# Mutations in a nanobody against an osmoprotectant transport system ATP-binding protein

The nanobody covered a surface made mostly of β-strands, with adjoining loop and helix residues, on the osmoprotectant transport system ATP-binding protein from Cytophagales. All structures and binding effects described here were computed rather than measured.

Target sequence: MDPLVLEHVYHTYNGQPALSDVSLRFHEKKITAVVGRSGSGKSTLLQVLNGMLRPGQGKVFFQGQPFDYSRAAALRLQMGYVIQGIGLFPHLTVAQNILINTRLQRSTSGADSLARMHLLMQLMNLPEAYGKKYPHELSGGEQQRVGICRALLPNPTVLLMDEPLGALDSITREDIQREILQLQQSEQRTVVIITHNPQEALALGDYIVVLEAGKVLQYDTKENVLKSPANALVERLTTTRSV

Starting nanobody (VHH): QVQLVESGGGLVQAGGSLRLSCAVSGRTFSVNTVGWFRQAPGKEREFVAGINWRSGSTYVADSAKGRFTISRDNAKNSVYLQMDSLKPEDTALYYCAATIFTYSPSSPNEDNYDYWGQGTQVTVSS

Structure prediction before any mutation:
Amino acid sequence: MDPLVLEHVYHTYNGQPALSDVSLRFHEKKITAVVGRSGSGKSTLLQVLNGMLRPGQGKVFFQGQPFDYSRAAALRLQMGYVIQGIGLFPHLTVAQNILINTRLQRSTSGADSLARMHLLMQLMNLPEAYGKKYPHELSGGEQQRVGICRALLPNPTVLLMDEPLGALDSITREDIQREILQLQQSEQRTVVIITHNPQEALALGDYIVVLEAGKVLQYDTKENVLKSPANALVERLTTTRSV
Amino acid sequence: QVQLVESGGGLVQAGGSLRLSCAVSGRTFSVNTVGWFRQAPGKEREFVAGINWRSGSTYVADSAKGRFTISRDNAKNSVYLQMDSLKPEDTALYYCAATIFTYSPSSPNEDNYDYWGQGTQVTVSS
Repeated sequence: MDPLVLEHVYHTYNGQPALSDVSLRFHEKKITAVVGRSGSGKSTLLQVLNGMLRPGQGKVFFQGQPFDYSRAAALRLQMGYVIQGIGLFPHLTVAQNILINTRLQRSTSGADSLARMHLLMQLMNLPEAYGKKYPHELSGGEQQRVGICRALLPNPTVLLMDEPLGALDSITREDIQREILQLQQSEQRTVVIITHNPQEALALGDYIVVLEAGKVLQYDTKENVLKSPANALVERLTTTRSV
Repeated sequence: QVQLVESGGGLVQAGGSLRLSCAVSGRTFSVNTVGWFRQAPGKEREFVAGINWRSGSTYVADSAKGRFTISRDNAKNSVYLQMDSLKPEDTALYYCAATIFTYSPSSPNEDNYDYWGQGTQVTVSS
């Protein structure tokens, strides 16, 4: 069952369209990368997906049920979030940051949570000893890896990633991309990545959504988007540059 | 909620033409893309052509490019496959399929289509 489905979603801000007729399914246990330029509607789409925004028209389904906006905060707790900015609490250690949402795992003991933290840190190439460090003692890439571990600790049904690699140097970005893919191989889940970077989308996505001016220009497997781009803009965005 | 019924199949000589129809009913306003697929005996089902229900944008697979044309008639809620210069290898059961999701008309993966007709037989004699 696809955990997130949008049917004919529209939204406007002050009469200006932000999303127009967006009908997407986020395939179970697949990575869907949404690529778009500034003003494309990516942020609005993310807010619809996480329940922060009720769209003006259309339907949103979570795990086959209509999204219940009266219980949106509880539903958001079933989702993991990874943001581009520093979202770690600076006064907490790495371990304390990763474990902050342990209440979501009611039947999980403290020992089980620690074991999961160490597994996630290992998968993200964070040394176990880093658990005692504070965020200011880490590089930006290390902080982002901690953020990914935190988002995955409760083992969410859906992982939403907002520009997860946007501020990182090219070597660190490639390392974390590989780590995300390895994590997906180890623990398959539904992942939605929002990015302005087409190369990031092509590296990570099983499916690609090209969003422009609130409209879906193309949505398909990465292979079909590359083979049969829907228009010249999609072709330009998905054309590999050897650089 | 969406039903598809194909018609217009039959027997035709090589080099001939045939026009298939796909009548779309039910929640037709929900439909985004309609595609034609075919399955020859002993072969896997393959994509032939697609059309965006709203925009009219089309795509025809390489095996049929230049010979087949896909079109729509919104007043009749119908999609057509015009097949010209038919060859014996075009012999197959032809299916109409639809999706409510925003897949491109070039999408060849049958798993992207949620609604299927029962098919109409096209037989091309040599």

Residues are numbered sequentially along each chain, not by an antibody scheme. The binder's CDR3 loop made most of the starting contacts, running alongside target Ser23 and reaching Tyr219 and Asp220, while CDR1 and CDR2 met target His8 and Asp21, respectively.

## Candidate 1: S107K

In the predictions, S107K in CDR3 appeared to compromise binding severely relative to the starting design. Binder Ser107 had hydrogen-bonded to target Asp220, whereas the mutant could not be placed reliably on the target. Although lysine complements aspartate in charge, it may have been too long for this position.

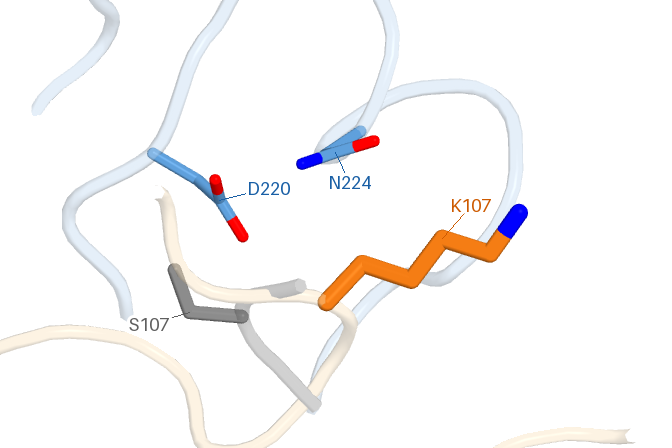
S107K near target Asp220 and Asn224, with the old side chain gray, the new one orange and target residues blue. In every panel, a dashed line is a polar contact in that particular model; the text goes by what most predictions agree on, which may be fewer bonds.

## Candidate 2: S30R and T102Q

Carrying S30R in CDR1 and T102Q in CDR3, the binder was predicted to bind better than the starting design. Arg30 traded serine's backbone hydrogen bond to target His8 for a salt bridge with target Glu7. Gln102 kept threonine's bonds to the target Ser23 backbone, and its longer amide side chain also reached the Asp21 backbone and lay against Val22. Either mutation could have contributed, and both were carried forward.

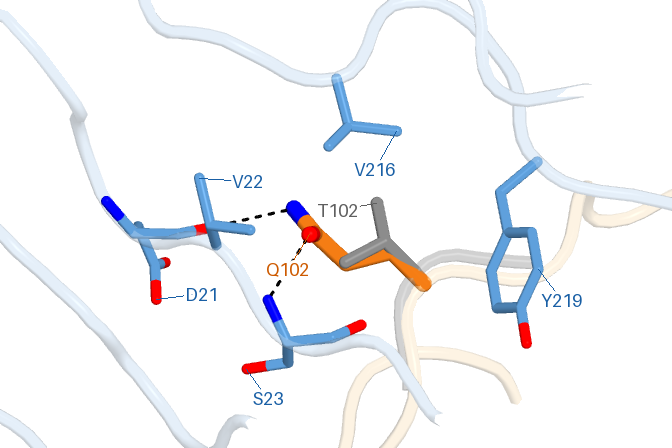
T102Q beside target Asp21, Val22, Ser23 and Val216.

## Candidate 3: F101Y and S104A

F101Y and S104A, both in CDR3, greatly weakened predicted binding compared with the best design so far. Tyr101 rested against target Val5, Leu24 and Arg25, as phenylalanine had. Ala104, lacking a hydroxyl, lost serine's hydrogen bond to target Gln218 and also its backbone pairing with Tyr219. Binder Ser106 released target Asn224 as well. These losses suggested a loosened loop, although tyrosine's added hydroxyl may also have been costly.

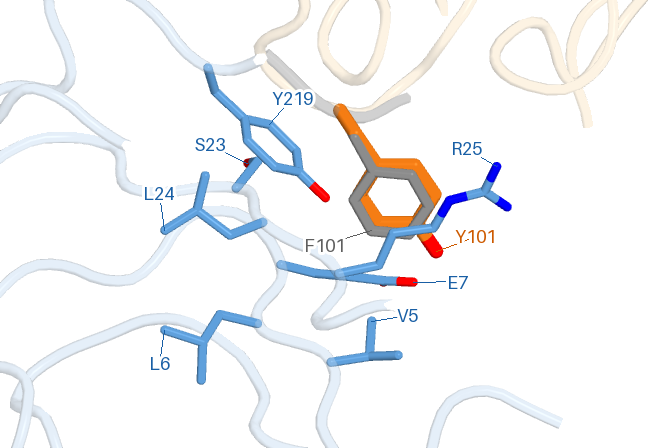
F101Y among target Val5, Ser23, Leu24 and Arg25.

## Candidate 4: F101L and Y103V

Against the best design so far, the CDR3 variant with F101L and Y103V ranked far lower for predicted binding. Binder Tyr103 had hydrogen-bonded to target Arg25, His27 and Tyr219, which a valine side chain cannot do. With both aromatic rings gone, no dependable bound arrangement emerged, and the two effects could not be separated.

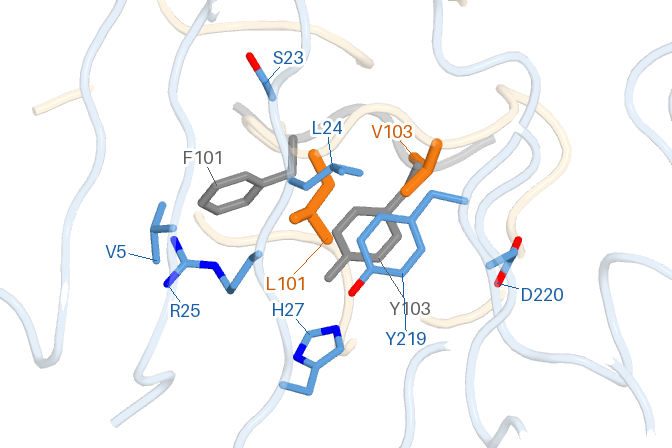
F101L and Y103V with target Val5, Leu24, Arg25, His27 and Tyr219.

## Candidate 5: F101I and S107A

The calculations indicated that F101I with S107A compromised binding severely. Isoleucine replaced the flat ring lying on target Val5, Leu24 and Arg25 with a branched chain, and alanine removed the hydroxyl that bonded to target Asp220. The modelled complex was too uncertain to show which mattered more.

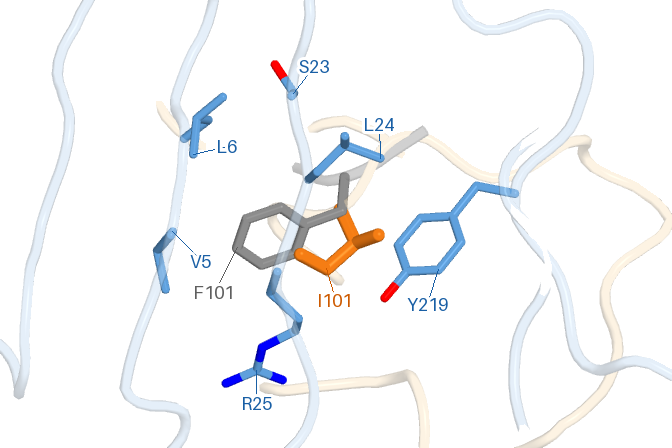
F101I near target Val5, Leu24 and Arg25.

## Candidate 6: Q102L

With Q102L, the binder was expected to bind far worse than the best design so far. Leucine retained the main-chain pairing with target Ser23 and the packing against Val22, Ser23 and Val216, but lost the side-chain hydrogen bonds to the Asp21 and Ser23 backbone. This single mutation suggested that those backbone groups needed a polar partner and that packing alone was insufficient.

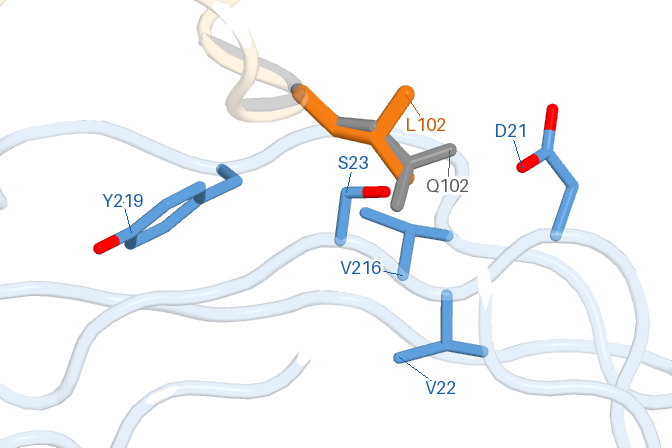
Q102L beside target Asp21, Val22, Ser23 and Val216.

## Candidate 7: R30T and S106Q

R30T in CDR1, combined with S106Q in CDR3, weakened predicted binding. Thr30 contacted target His8 but gave up the salt bridge to Glu7, while binder Phe29 and Arg54 lost their hydrogen bonds to His8. The longer Gln106 bonded to the target Ser228 backbone instead of Asn224. The new contacts apparently did not make up for the old ones.

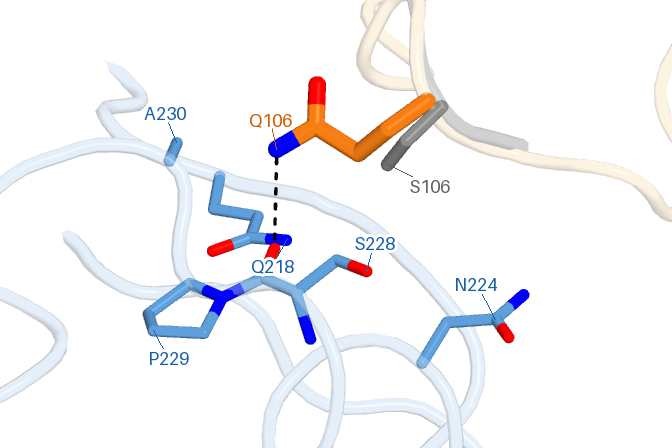
S106Q near target Asn224 and Ser228.

## Candidate 8: D111E and Y113V

The variant with D111E and Y113V in CDR3 ranked far below the best design so far for predicted binding, and its position on the target was unresolved. Binder Asp111 had only grazed target Arg25, and Tyr113 had made no persistent target contact. The contacts therefore did not explain the result, though these residues may have supported the loop's shape.

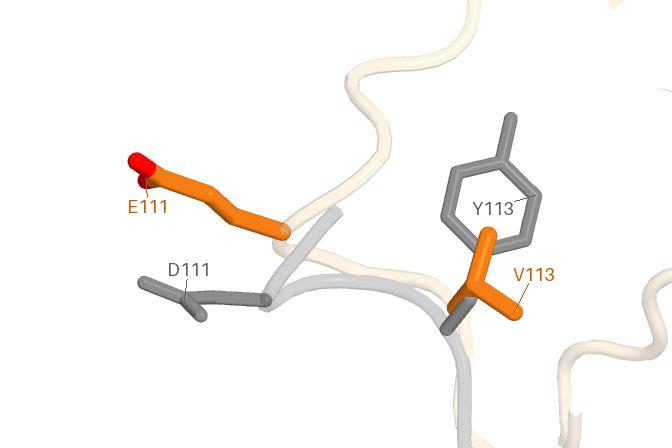
D111E and Y113V, with no target residue close enough to be drawn.

## Candidate 9: I100Y and Y103A

In the modelling, I100Y and Y103A in CDR3 appeared to compromise binding severely, leaving no credible complex. Binder Ile100 had only brushed target Glu7 and Ser23, whereas Tyr103 had both packed and hydrogen-bonded around target Arg25 and Tyr219. Removing that ring was a plausible cause, but added bulk at position 100 could also have interfered.

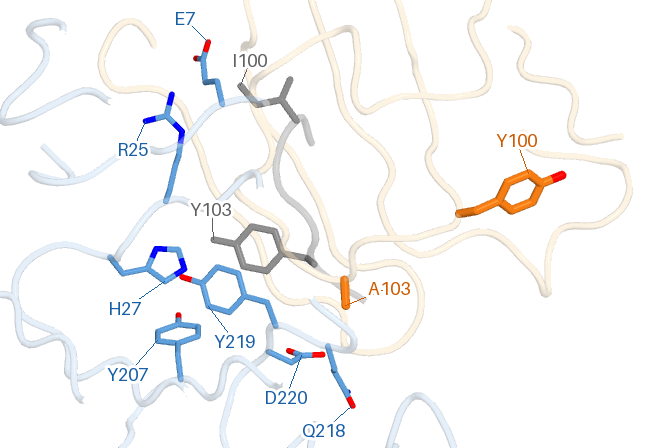
I100Y and Y103A with target Glu7, Arg25, His27 and Tyr219.

## Candidate 10: F101W

Carrying F101W alone, the binder was predicted to bind far worse than the best design so far. Tryptophan kept phenylalanine's contacts and extended to target Glu7 and Ser23. However, binder Asp114 lost its salt bridge with target Arg25, and binder Phe29 and Arg54 lost their bonds to target His8. The larger ring may have displaced the surrounding interface.

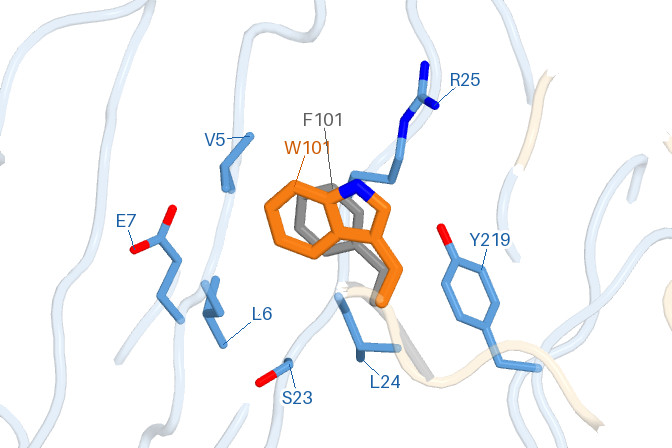
F101W among target Val5, Glu7, Ser23, Leu24 and Arg25.

## Candidate 11: Q102N and P105V

Q102N and P105V, both in CDR3, improved predicted binding. The shorter Asn102 preserved the bonds to the target Asp21 and Ser23 backbone and now rested against Tyr219 instead of Val22, while binder Ser104 settled against target Asp220. Neither proline nor valine at position 105 made lasting target contact, so any effect there was probably on loop conformation. Neither mutation was tested alone, and both were carried forward.

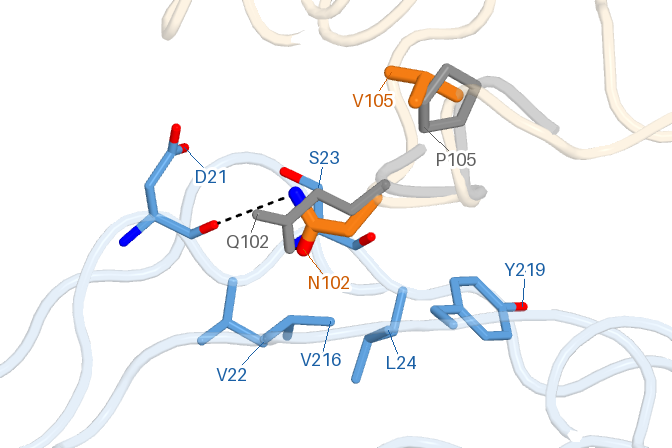
Q102N and P105V with target Asp21, Ser23, Val216 and Tyr219.

## Candidate 12: N102R

Compared with the new best design, the N102R variant ranked far lower for predicted binding. Asparagine had fitted against target Ser23, Val216 and Tyr219, but arginine yielded no trustworthy binding geometry. Arginine can donate hydrogen bonds, so its length or charge was the likelier problem.

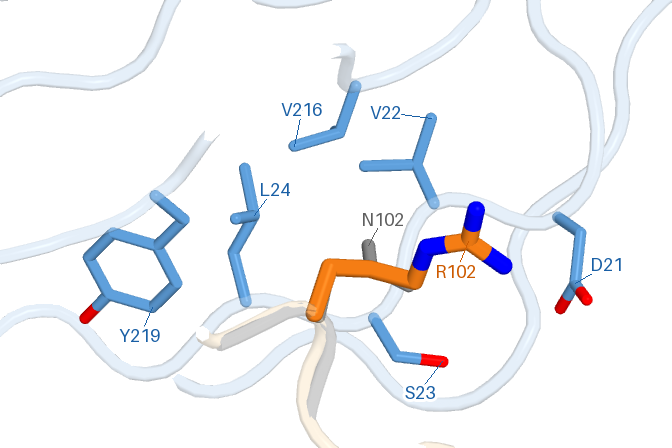
N102R beside target Asp21, Ser23, Val216 and Tyr219.

## Candidate 13: S104R

According to the predictions, S104R compromised binding severely. Serine had hydrogen-bonded to target Gln218, paired with the Tyr219 backbone and touched Asp220. Arginine lay along Gln218 and reached target Ser228 and Ala230, but lost those hydrogen bonds. As with alanine in candidate 3, the main-chain pairing disappeared, suggesting that a small hydroxyl side chain helped hold it in place.

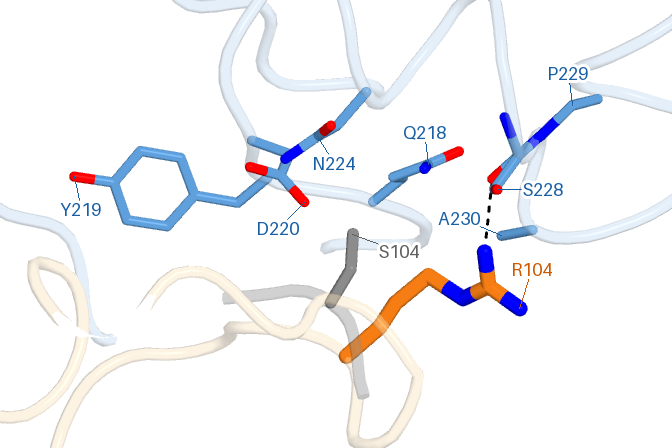
S104R near target Gln218, Tyr219, Asp220, Ser228 and Ala230.

## Candidate 14: N112H

With N112H in CDR3, the binder was predicted to bind better than the best design so far. Asparagine had hydrogen-bonded to target Asp220, whereas histidine both bonded to and packed against target Tyr207. Binder Ser104 gained a hydrogen bond to Asp220. The polar ring thus seemed to add a contact without leaving the aspartate short of partners, and the mutation was carried forward.

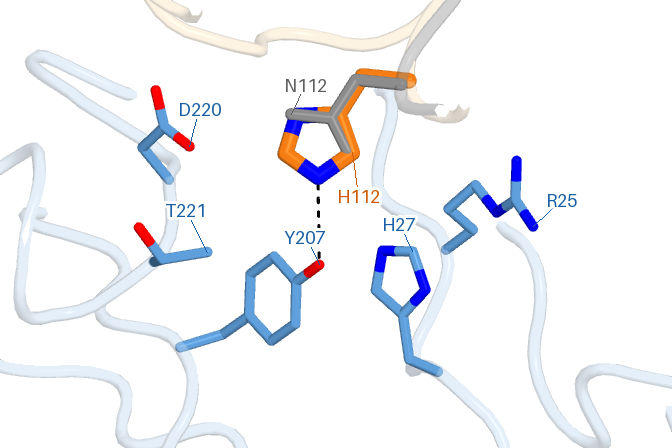
N112H near target Tyr207 and Asp220.

## Candidate 15: R30N and Y103T

R30N and Y103T together weakened predicted binding. Asn30 kept the contacts with target His8 but lost the Glu7 salt bridge. Thr103 only skimmed target Tyr219, giving up tyrosine's contacts with Arg25 and His27, and binder Ser104 lost its bond to target Asp220. Either mutation could have caused the decline.

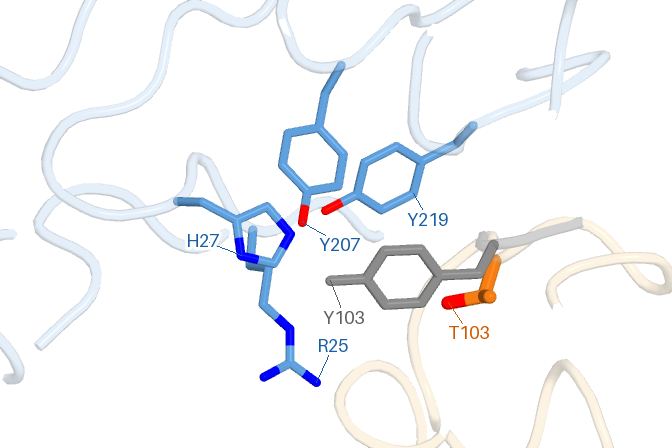
Y103T near target Arg25, His27 and Tyr219.

## The final design and the target's preferences

Candidate 14 was the best design overall, differing from the start by S30R, T102N, P105V and N112H. Its predicted binding was far better than the starting design's, and its interface was modelled with confidence.

Final nanobody: QVQLVESGGGLVQAGGSLRLSCAVSGRTFRVNTVGWFRQAPGKEREFVAGINWRSGSTYVADSAKGRFTISRDNAKNSVYLQMDSLKPEDTALYYCAATIFNYSVSSPNEDHYDYWGQGTQVTVSS

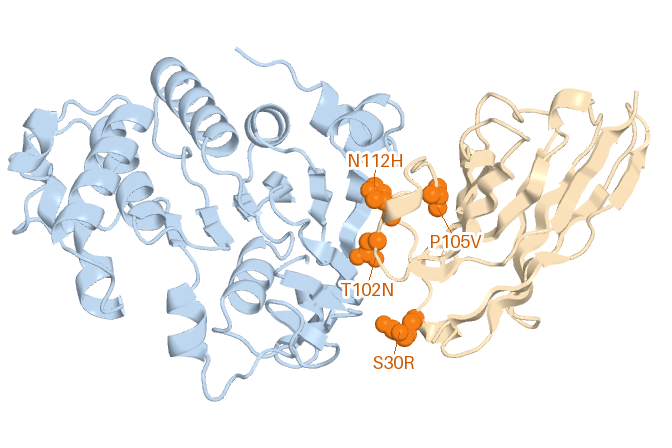
The final complex, with the target pale blue, the binder pale orange and side chains that differ from the start as orange spheres.

The predictions favored a CDR3 whose backbone paired with target Ser23 and Tyr219. Along it, they preferred phenylalanine at binder position 101, against target Val5, Leu24 and Arg25, and a modestly sized polar residue at 102, such as asparagine, to bond with the target backbone. Small hydroxyl side chains suited 104 and 107, near target Gln218 and Asp220, and histidine suited 112, against target Tyr207.

Tyrosine at 103, serine at 106 and arginine at 30, opposite target Glu7, also appeared worth keeping, although they were only tested in paired mutations. Salt bridges from binder Arg54 to target Asp21 and from binder Asp114 to target Arg25 completed the interface.

The predictions disfavored long, positively charged side chains at 102, 104 and 107, a nonpolar leucine at 102 and a larger ring at 101. They also cautioned against treating binder Asp111 and Tyr113 as freely replaceable merely because they made little contact with the target.